Side-chain substitutions in a minibinder against YdiZ

The target was the cytoplasmic protein YdiZ from Erwinia.

Target sequence: MSNDAIKQYVVTFHYQEKGLSDLLELASTLTGGGFTTSLKDANGHPHELGSNRFGFISALPAEQVYQLARGLGDKALESLPDVDVEIWPLSHD

Starting binder sequence: PSAEEVERLIERLERVLKEHPVSPKDKRAVEEQIRRMRAYLEGDPGGISEFDVAIVKKYLRIAESQ

Predicted structure:
Amino acid sequence: MSNDAIKQYVVTFHYQEKGLSDLLELASTLTGGGFTTSLKDANGHPHELGSNRFGFISALPAEQVYQLARGLGDKALESLPDVDVEIWPLSHD
Amino acid sequence: PSAEEVERLIERLERVLKEHPVSPKDKRAVEEQIRRMRAYLEGDPGGISEFDVAIVKKYLRIAESQ
């Protein structure tokens, strides 16, 4: 059995400058793949992640989330983006 | 998002279409986003989220610098 713990990931995309069509396609592709644009803080209030970050709530290991996010980003942007995966809440916040 | 902020963003997007180079693909995306934002100001379903505003602001920063 995989790790049963549900984790909240923040996935940050790094890419060269893109036009509005690409930015919207990235968002549509990620949200269609189960990613979110906000995550809840400790008090249960939504925290908006910004334009290049997405949330993902899953029991999957970080490596699989990384590969999923890279694949969806590649599909949306037609180039393979750099992706960082972290556990929410972020340590530097 | 506030109506005032959305109105200002629409004006900026329209200025980009008029004064800056925009590919045909991006022109269509900008025009559609303007339509959504105007519908939002008129109270129509399918509102504009803070995420939508963040995307538009990011695009504007890039487009206006060119």

All structures and effects on binding described here were computed predictions rather than measurements.

The first variant carried A29→F + Q66→R. In the binder's second helix, A29 lay against target L20 and S21, whereas the terminal Q66 made no lasting contact. The pair made predicted binding far weaker, and no reliable bound structure emerged. A phenyl ring may have been too large for the space around the alanine, although neither substitution was tested alone.

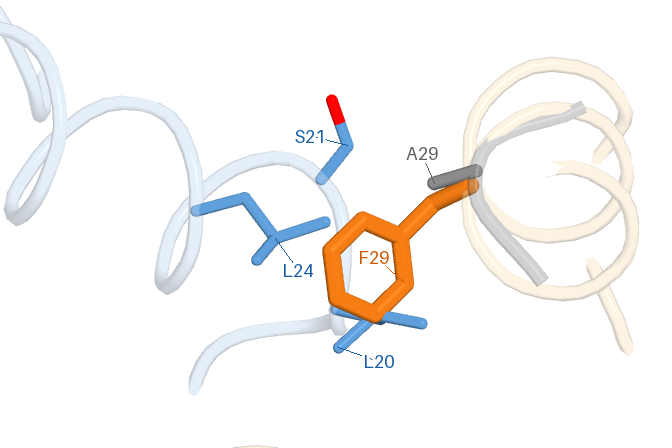
A29→F overlaid on the parent's pose, with the old side chain in gray, the new one in orange and target L20, S21 and L24 in blue. Each close-up shows one of several predicted models, with close polar atoms joined by dashes; some don't hold up in repeat predictions, and the text doesn't count them.

A29→Y + I55→H altered the same alanine together with a third-helix isoleucine that touched target L23 and S51. With both, the binder was predicted to hold the target far less firmly. Its placement was again uncertain, consistent with crowding at position 29, though putting polar histidine beside a target leucine could also have contributed.

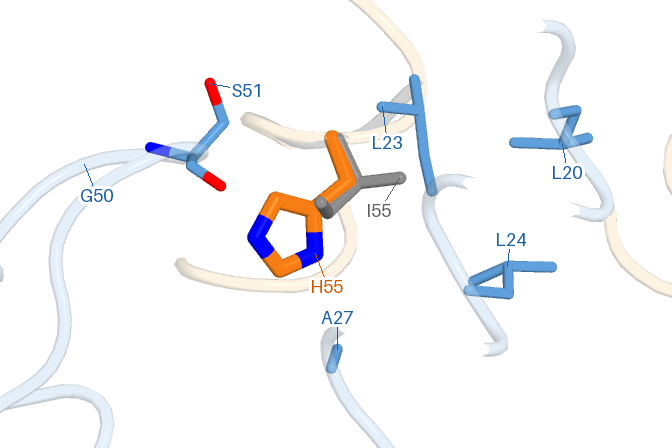
I55→H overlaid on the parent's pose, near target L20, L23, L24 and S51.

R28→A + A54→I replaced an arginine with no stable target contact and an alanine that grazed target S51. After these substitutions, expected affinity decreased sharply, and the complex could not be modelled with confidence. The sparse original contacts did not explain so large a loss.

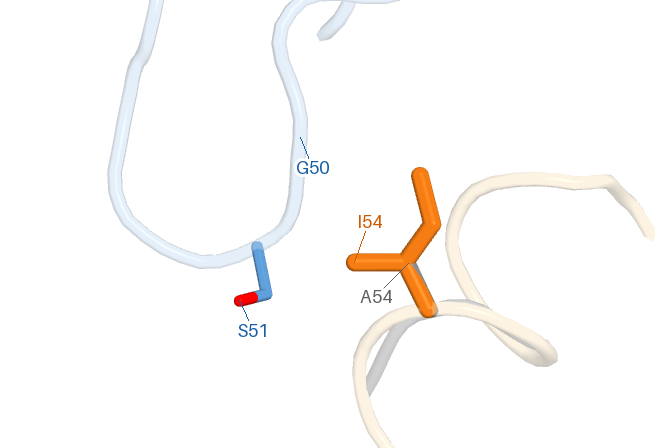
A54→I overlaid on the parent's pose, beside target G50 and S51.

M37→H changed a second-helix methionine that had no regular partner on the target. This variant was predicted to bind less readily and gave no dependable pose. Any effect was presumably indirect, perhaps through the binder's own packing. The starting design remained the parent sequence.

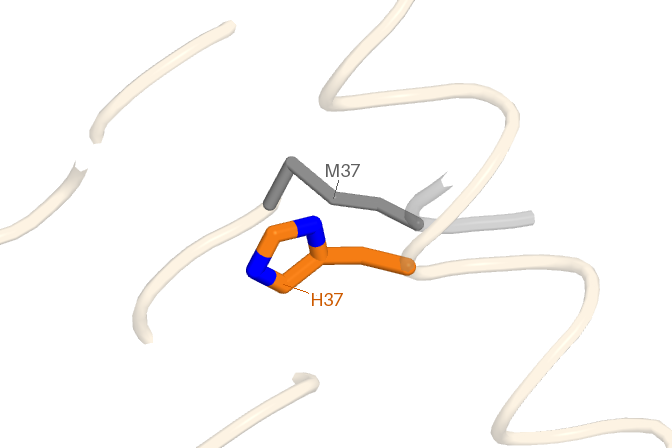
M37→H, with no target residue near enough to be drawn.

Q33→M replaced a second-helix glutamine that only brushed target L20 and L24. The outcome was a predicted gain in binding. M33 packed against target L24, while binder F51 lost contact with target G50. A flexible, nonpolar side chain probably suited the leucine surface better than an amide, which is costly to remove from water. This variant became the parent sequence.

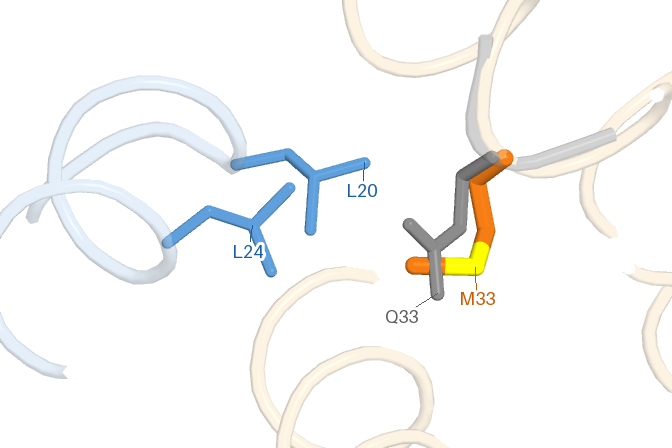
Q33→M beside target L20 and L24.

D26→E + I55→L involved both interface helices. Binder D26 rested on target G19 and hydrogen-bonded to the backbone of target L20 and S21, while binder I55 now touched target L23, L24 and S51. The substitutions made modelled binding far weaker, leaving no trustworthy pose. Each preserved chemical character, which suggested that length or branching mattered at one or both sites.

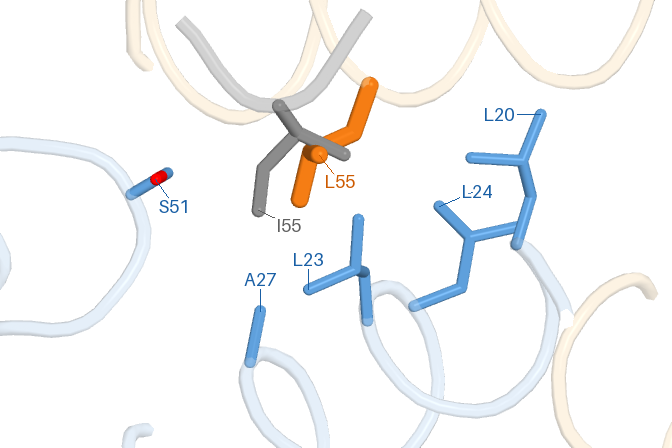
I55→L among target L20, L23, L24, A27 and S51.

D26→Q exchanged only the backbone-binding aspartate, this time for a longer, neutral amide. With it, the binder was expected to hold the target much less firmly, and it could not be placed reliably. A short carboxylate probably suited this site because backbone NH groups at the start of a helix, where target L20 and S21 lay, lack partners within that helix and favor a negatively charged acceptor.

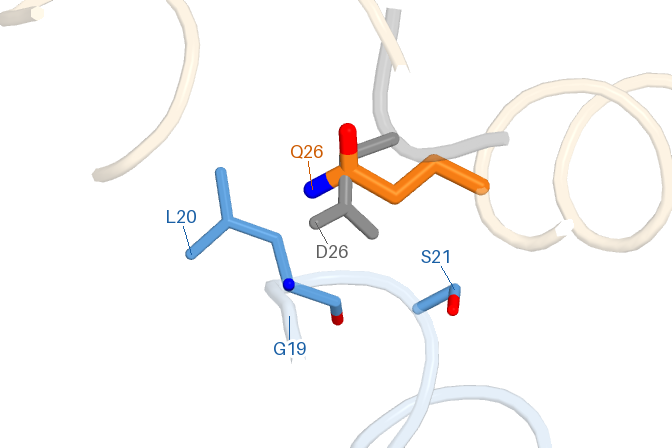
D26→Q beside target G19, L20 and S21.

D26→F + F51→M replaced that aspartate along with a third-helix phenylalanine that contacted target A27, T37, S51 and F54. Predicted affinity fell steeply, and no convincing complex was obtained. A phenylalanine side chain cannot make the aspartate's hydrogen bonds, a plausible cause, although the contribution of M51 could not be separated.

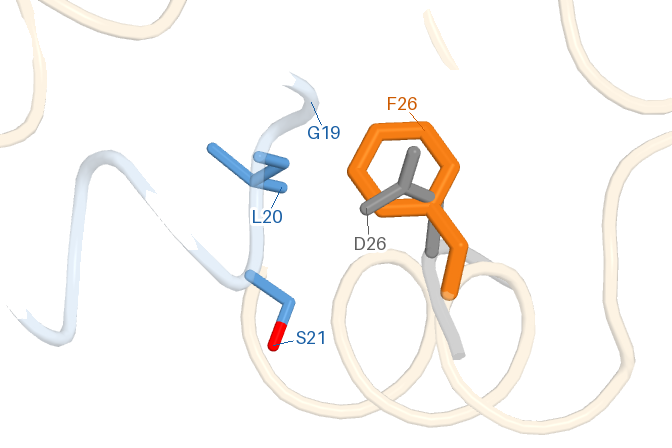
D26→F overlaid on the parent's pose, with target G19, L20 and S21.

Y59→H altered a third-helix tyrosine lying against target G19 and L20. The resulting binder was predicted to bind far less readily. H59 retained both contacts and even added a hydrogen bond to the backbone of target L20, so the contacts alone did not account for the loss. The smaller, more polar ring may have covered this patch less effectively.

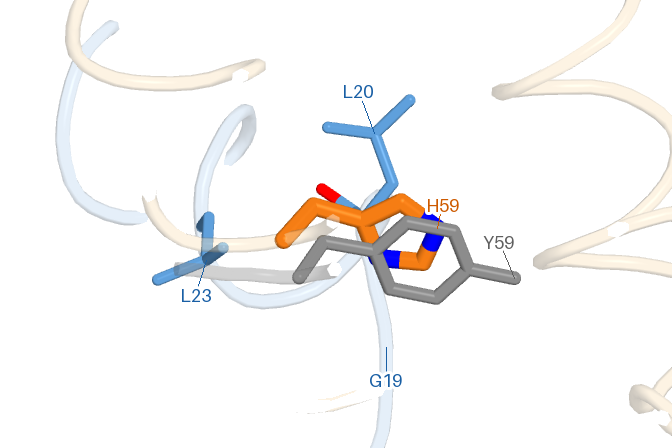
Y59→H beside target G19, L20 and L23.

F51→T + K58→V shortened two third-helix side chains: the phenylalanine on target A27, T37, S51 and F54, and a lysine running along target Y15, L23 and S51. The result was a loss of computed binding. T51 kept only target T37, and V58 scarcely reached target L23 and S51. Reduced packing at either or both positions was the likely reason.

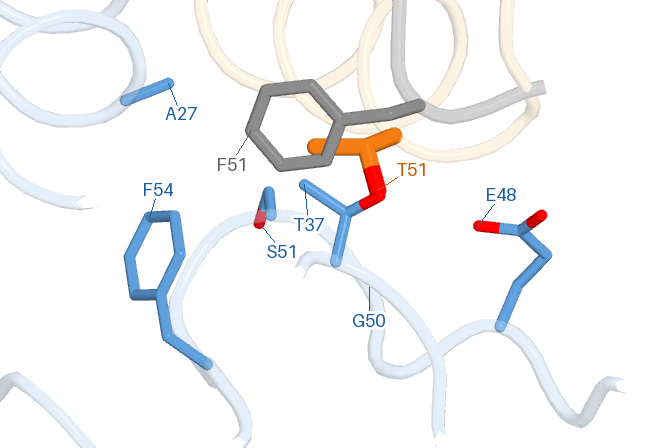
F51→T near target A27, T37, S51 and F54.

Y59→M placed a flexible thioether where the ring had met target G19 and L20. It made predicted binding weaker. M59 touched target L20 and L23 instead. Binder D26 and I62 gained packing against target L20 as binder A29 and V30 lost it, and a salt bridge formed between binder K58 and target E17 as another, between binder K25 and target D22, disappeared. Tyrosine's broad ring may therefore have helped to seat both helices. The parent sequence still carried only Q33→M.

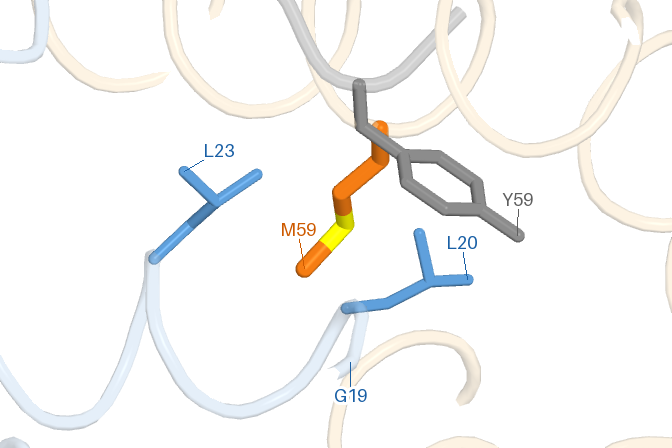
Y59→M beside target G19, L20 and L23.

E50→V + K58→R changed a third-helix glutamate next to target E48 and the lysine on target Y15, L23 and S51. With this pair, the modelled binder held the target more firmly. V50 still touched target E48, while R58 kept the lysine's partners, reached target N52 and hydrogen-bonded to target S51. Relief of repulsion between the glutamates, the greater bonding capacity of the guanidinium group, or both could explain the gain. Both substitutions entered the parent sequence.

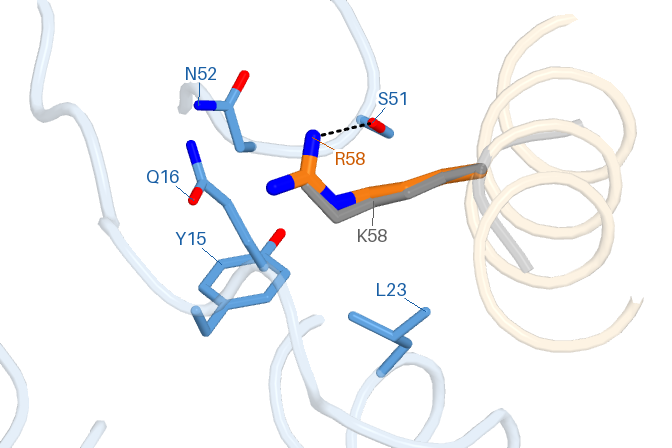
K58→R with target Y15, Q16, L23, S51 and N52.

M33→F introduced a ring where methionine met target L24. Following this substitution, expected affinity decreased. F33 contacted both target L20 and L24, binder K25 and D26 gained hydrogen bonds to target S21, and D26 also packed against target L20. However, binder K25 lost its salt bridge to target D22, and binder A29 and R58 parted from target S21 and Y15, respectively. The rigid ring may have shifted the binder at a cost that the new contacts did not repay.

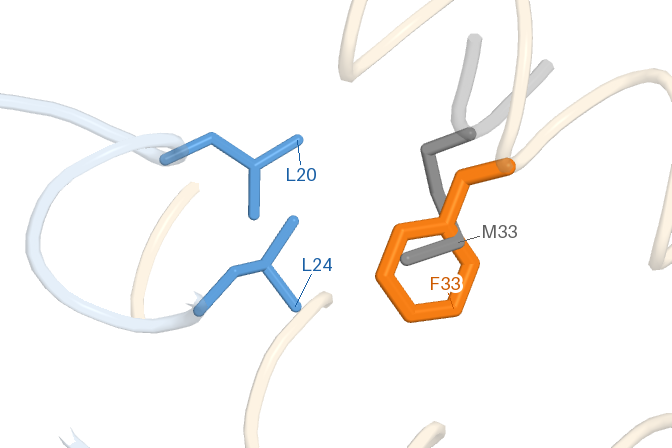
M33→F beside target L20 and L24.

M37→H + F51→N combined a change at the noncontacting methionine with removal of the ring then resting on target A27, T37 and F54. The variant was predicted to bind much less readily. H37 made no stable contact, N51 merely skimmed target T31 and T37, and binder I55 and R58 lost target S51 and Y15, respectively. Lost nonpolar packing may have contributed, but M37→H had already been unfavorable alone, so the asparagine could not be singled out.

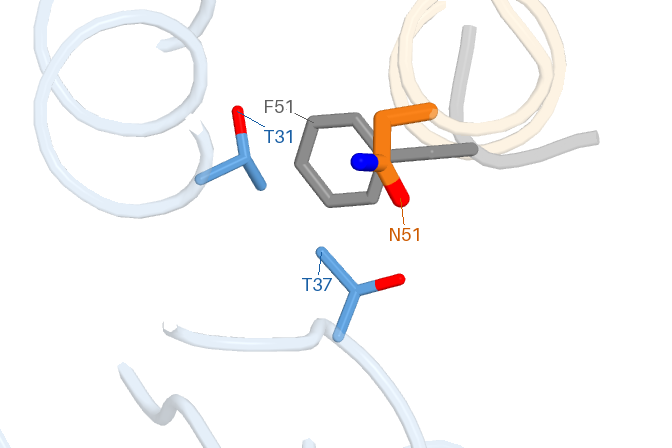
F51→N near target T31 and T37, with the parent binder overlaid on the variant's pose.

F51→Y added a hydroxyl to the same ring on target A27, T37 and F54. The outcome was a large predicted loss of binding. Y51 kept all of these partners, although binder R58 lost target Y15. The contacts offered little explanation; possibly the hydroxyl lacked room or a hydrogen-bonding partner.

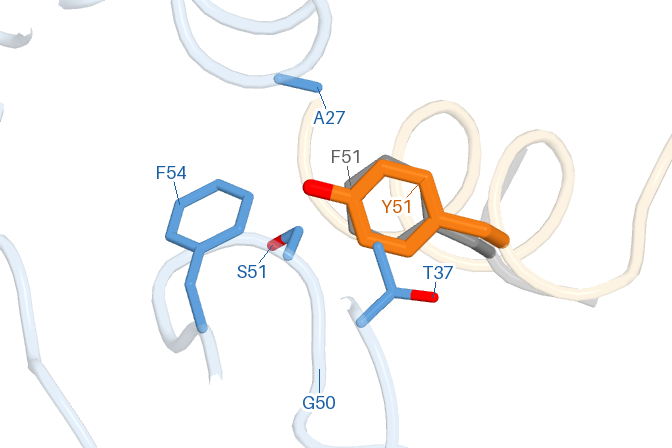
F51→Y among target A27, T37, G50, S51 and F54.

A54→T enlarged the third-helix alanine that lightly touched target S51. It made predicted binding stronger. T54 settled against target G50 and S51, although binder F51 lost target F54 and binder R58 lost target Y15. Threonine probably filled a small gap beside this loop, with a polarity compatible with its backbone and serine. The substitution was carried into the parent sequence.

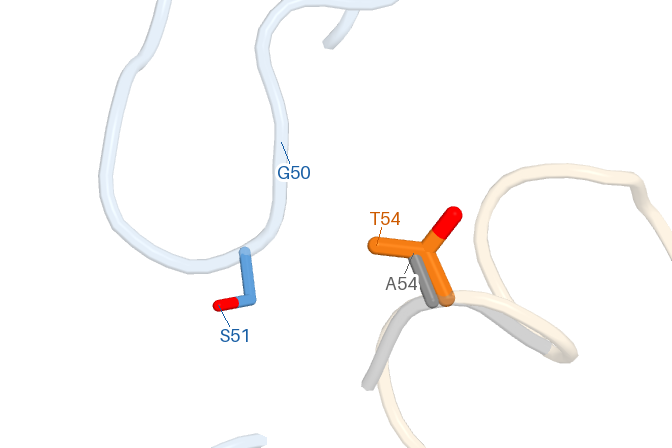
A54→T beside target G50 and S51.

F51→N + T54→M replaced the phenylalanine, now on target A27 and T37, and the threonine on target G50 and S51. With both, the binder was predicted to hold the target about as firmly as before. N51 touched only target T37, while M54 extended to target E48 and G50. Methionine may have compensated for the missing ring, or the ring may have mattered less in this background. The parent sequence was retained.

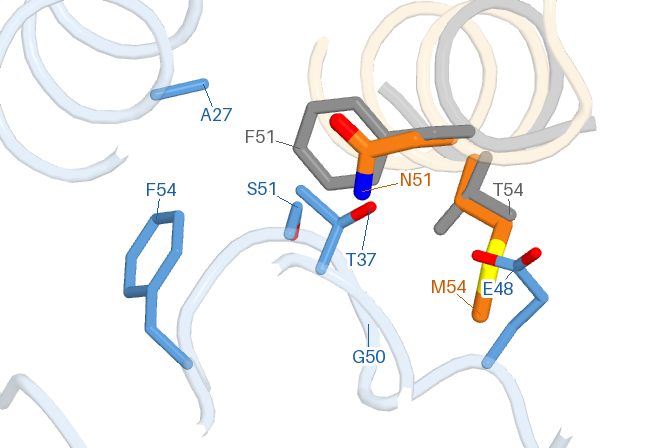
F51→N + T54→M near target A27, T37, E48, G50, S51 and F54.

The best design overall carried Q33→M + E50→V + A54→T + K58→R. It was predicted to bind far better than the starting design, with a confidently modelled interface.

Final binder sequence: PSAEEVERLIERLERVLKEHPVSPKDKRAVEEMIRRMRAYLEGDPGGISVFDVTIVKRYLRIAESQ

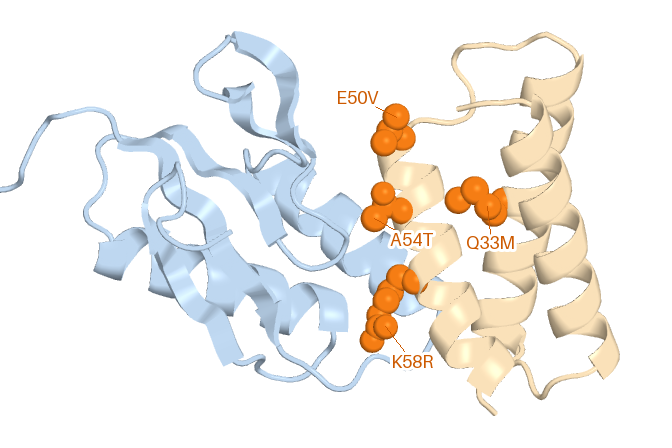
The final complex, with the target in pale blue, the binder in pale orange and side chains that differ from the start as orange spheres.

Taken together, the predictions favored a binder whose second and third helices gathered around target G19 to L24. On the binder's second helix, they favored aspartate at 26 to bond with the backbone of target L20 and S21, a small alanine at 29 against the same residues, and flexible, nonpolar methionine at 33 on target L24. Binder K25 and V30 added packing on target S21 and L20, respectively.

On the binder's third helix, they favored tyrosine at 59 over target G19 and L20, threonine at 54 against target G50 and S51, and phenylalanine at 51 on target A27 and T37, although asparagine was tolerated there alongside binder M54. Isoleucine at 55, never varied alone, covered target L23, L24 and S51. Uncharged valine at 50, beside target E48, and arginine at 58 were favored as a pair. In the final model the arginine formed a salt bridge with target E17, which binder I62 also touched.

Within the binder, the predictions argued against glutamine at 26, phenylalanine at 33, histidine at 37, tyrosine at 51, and histidine or methionine at 59. Paired substitutions also cast doubt on aromatic rings at 29 and on glutamate or phenylalanine at 26. Additional contacts did not by themselves improve predicted binding, which appeared to depend more on matching each side chain's size and polarity to its site.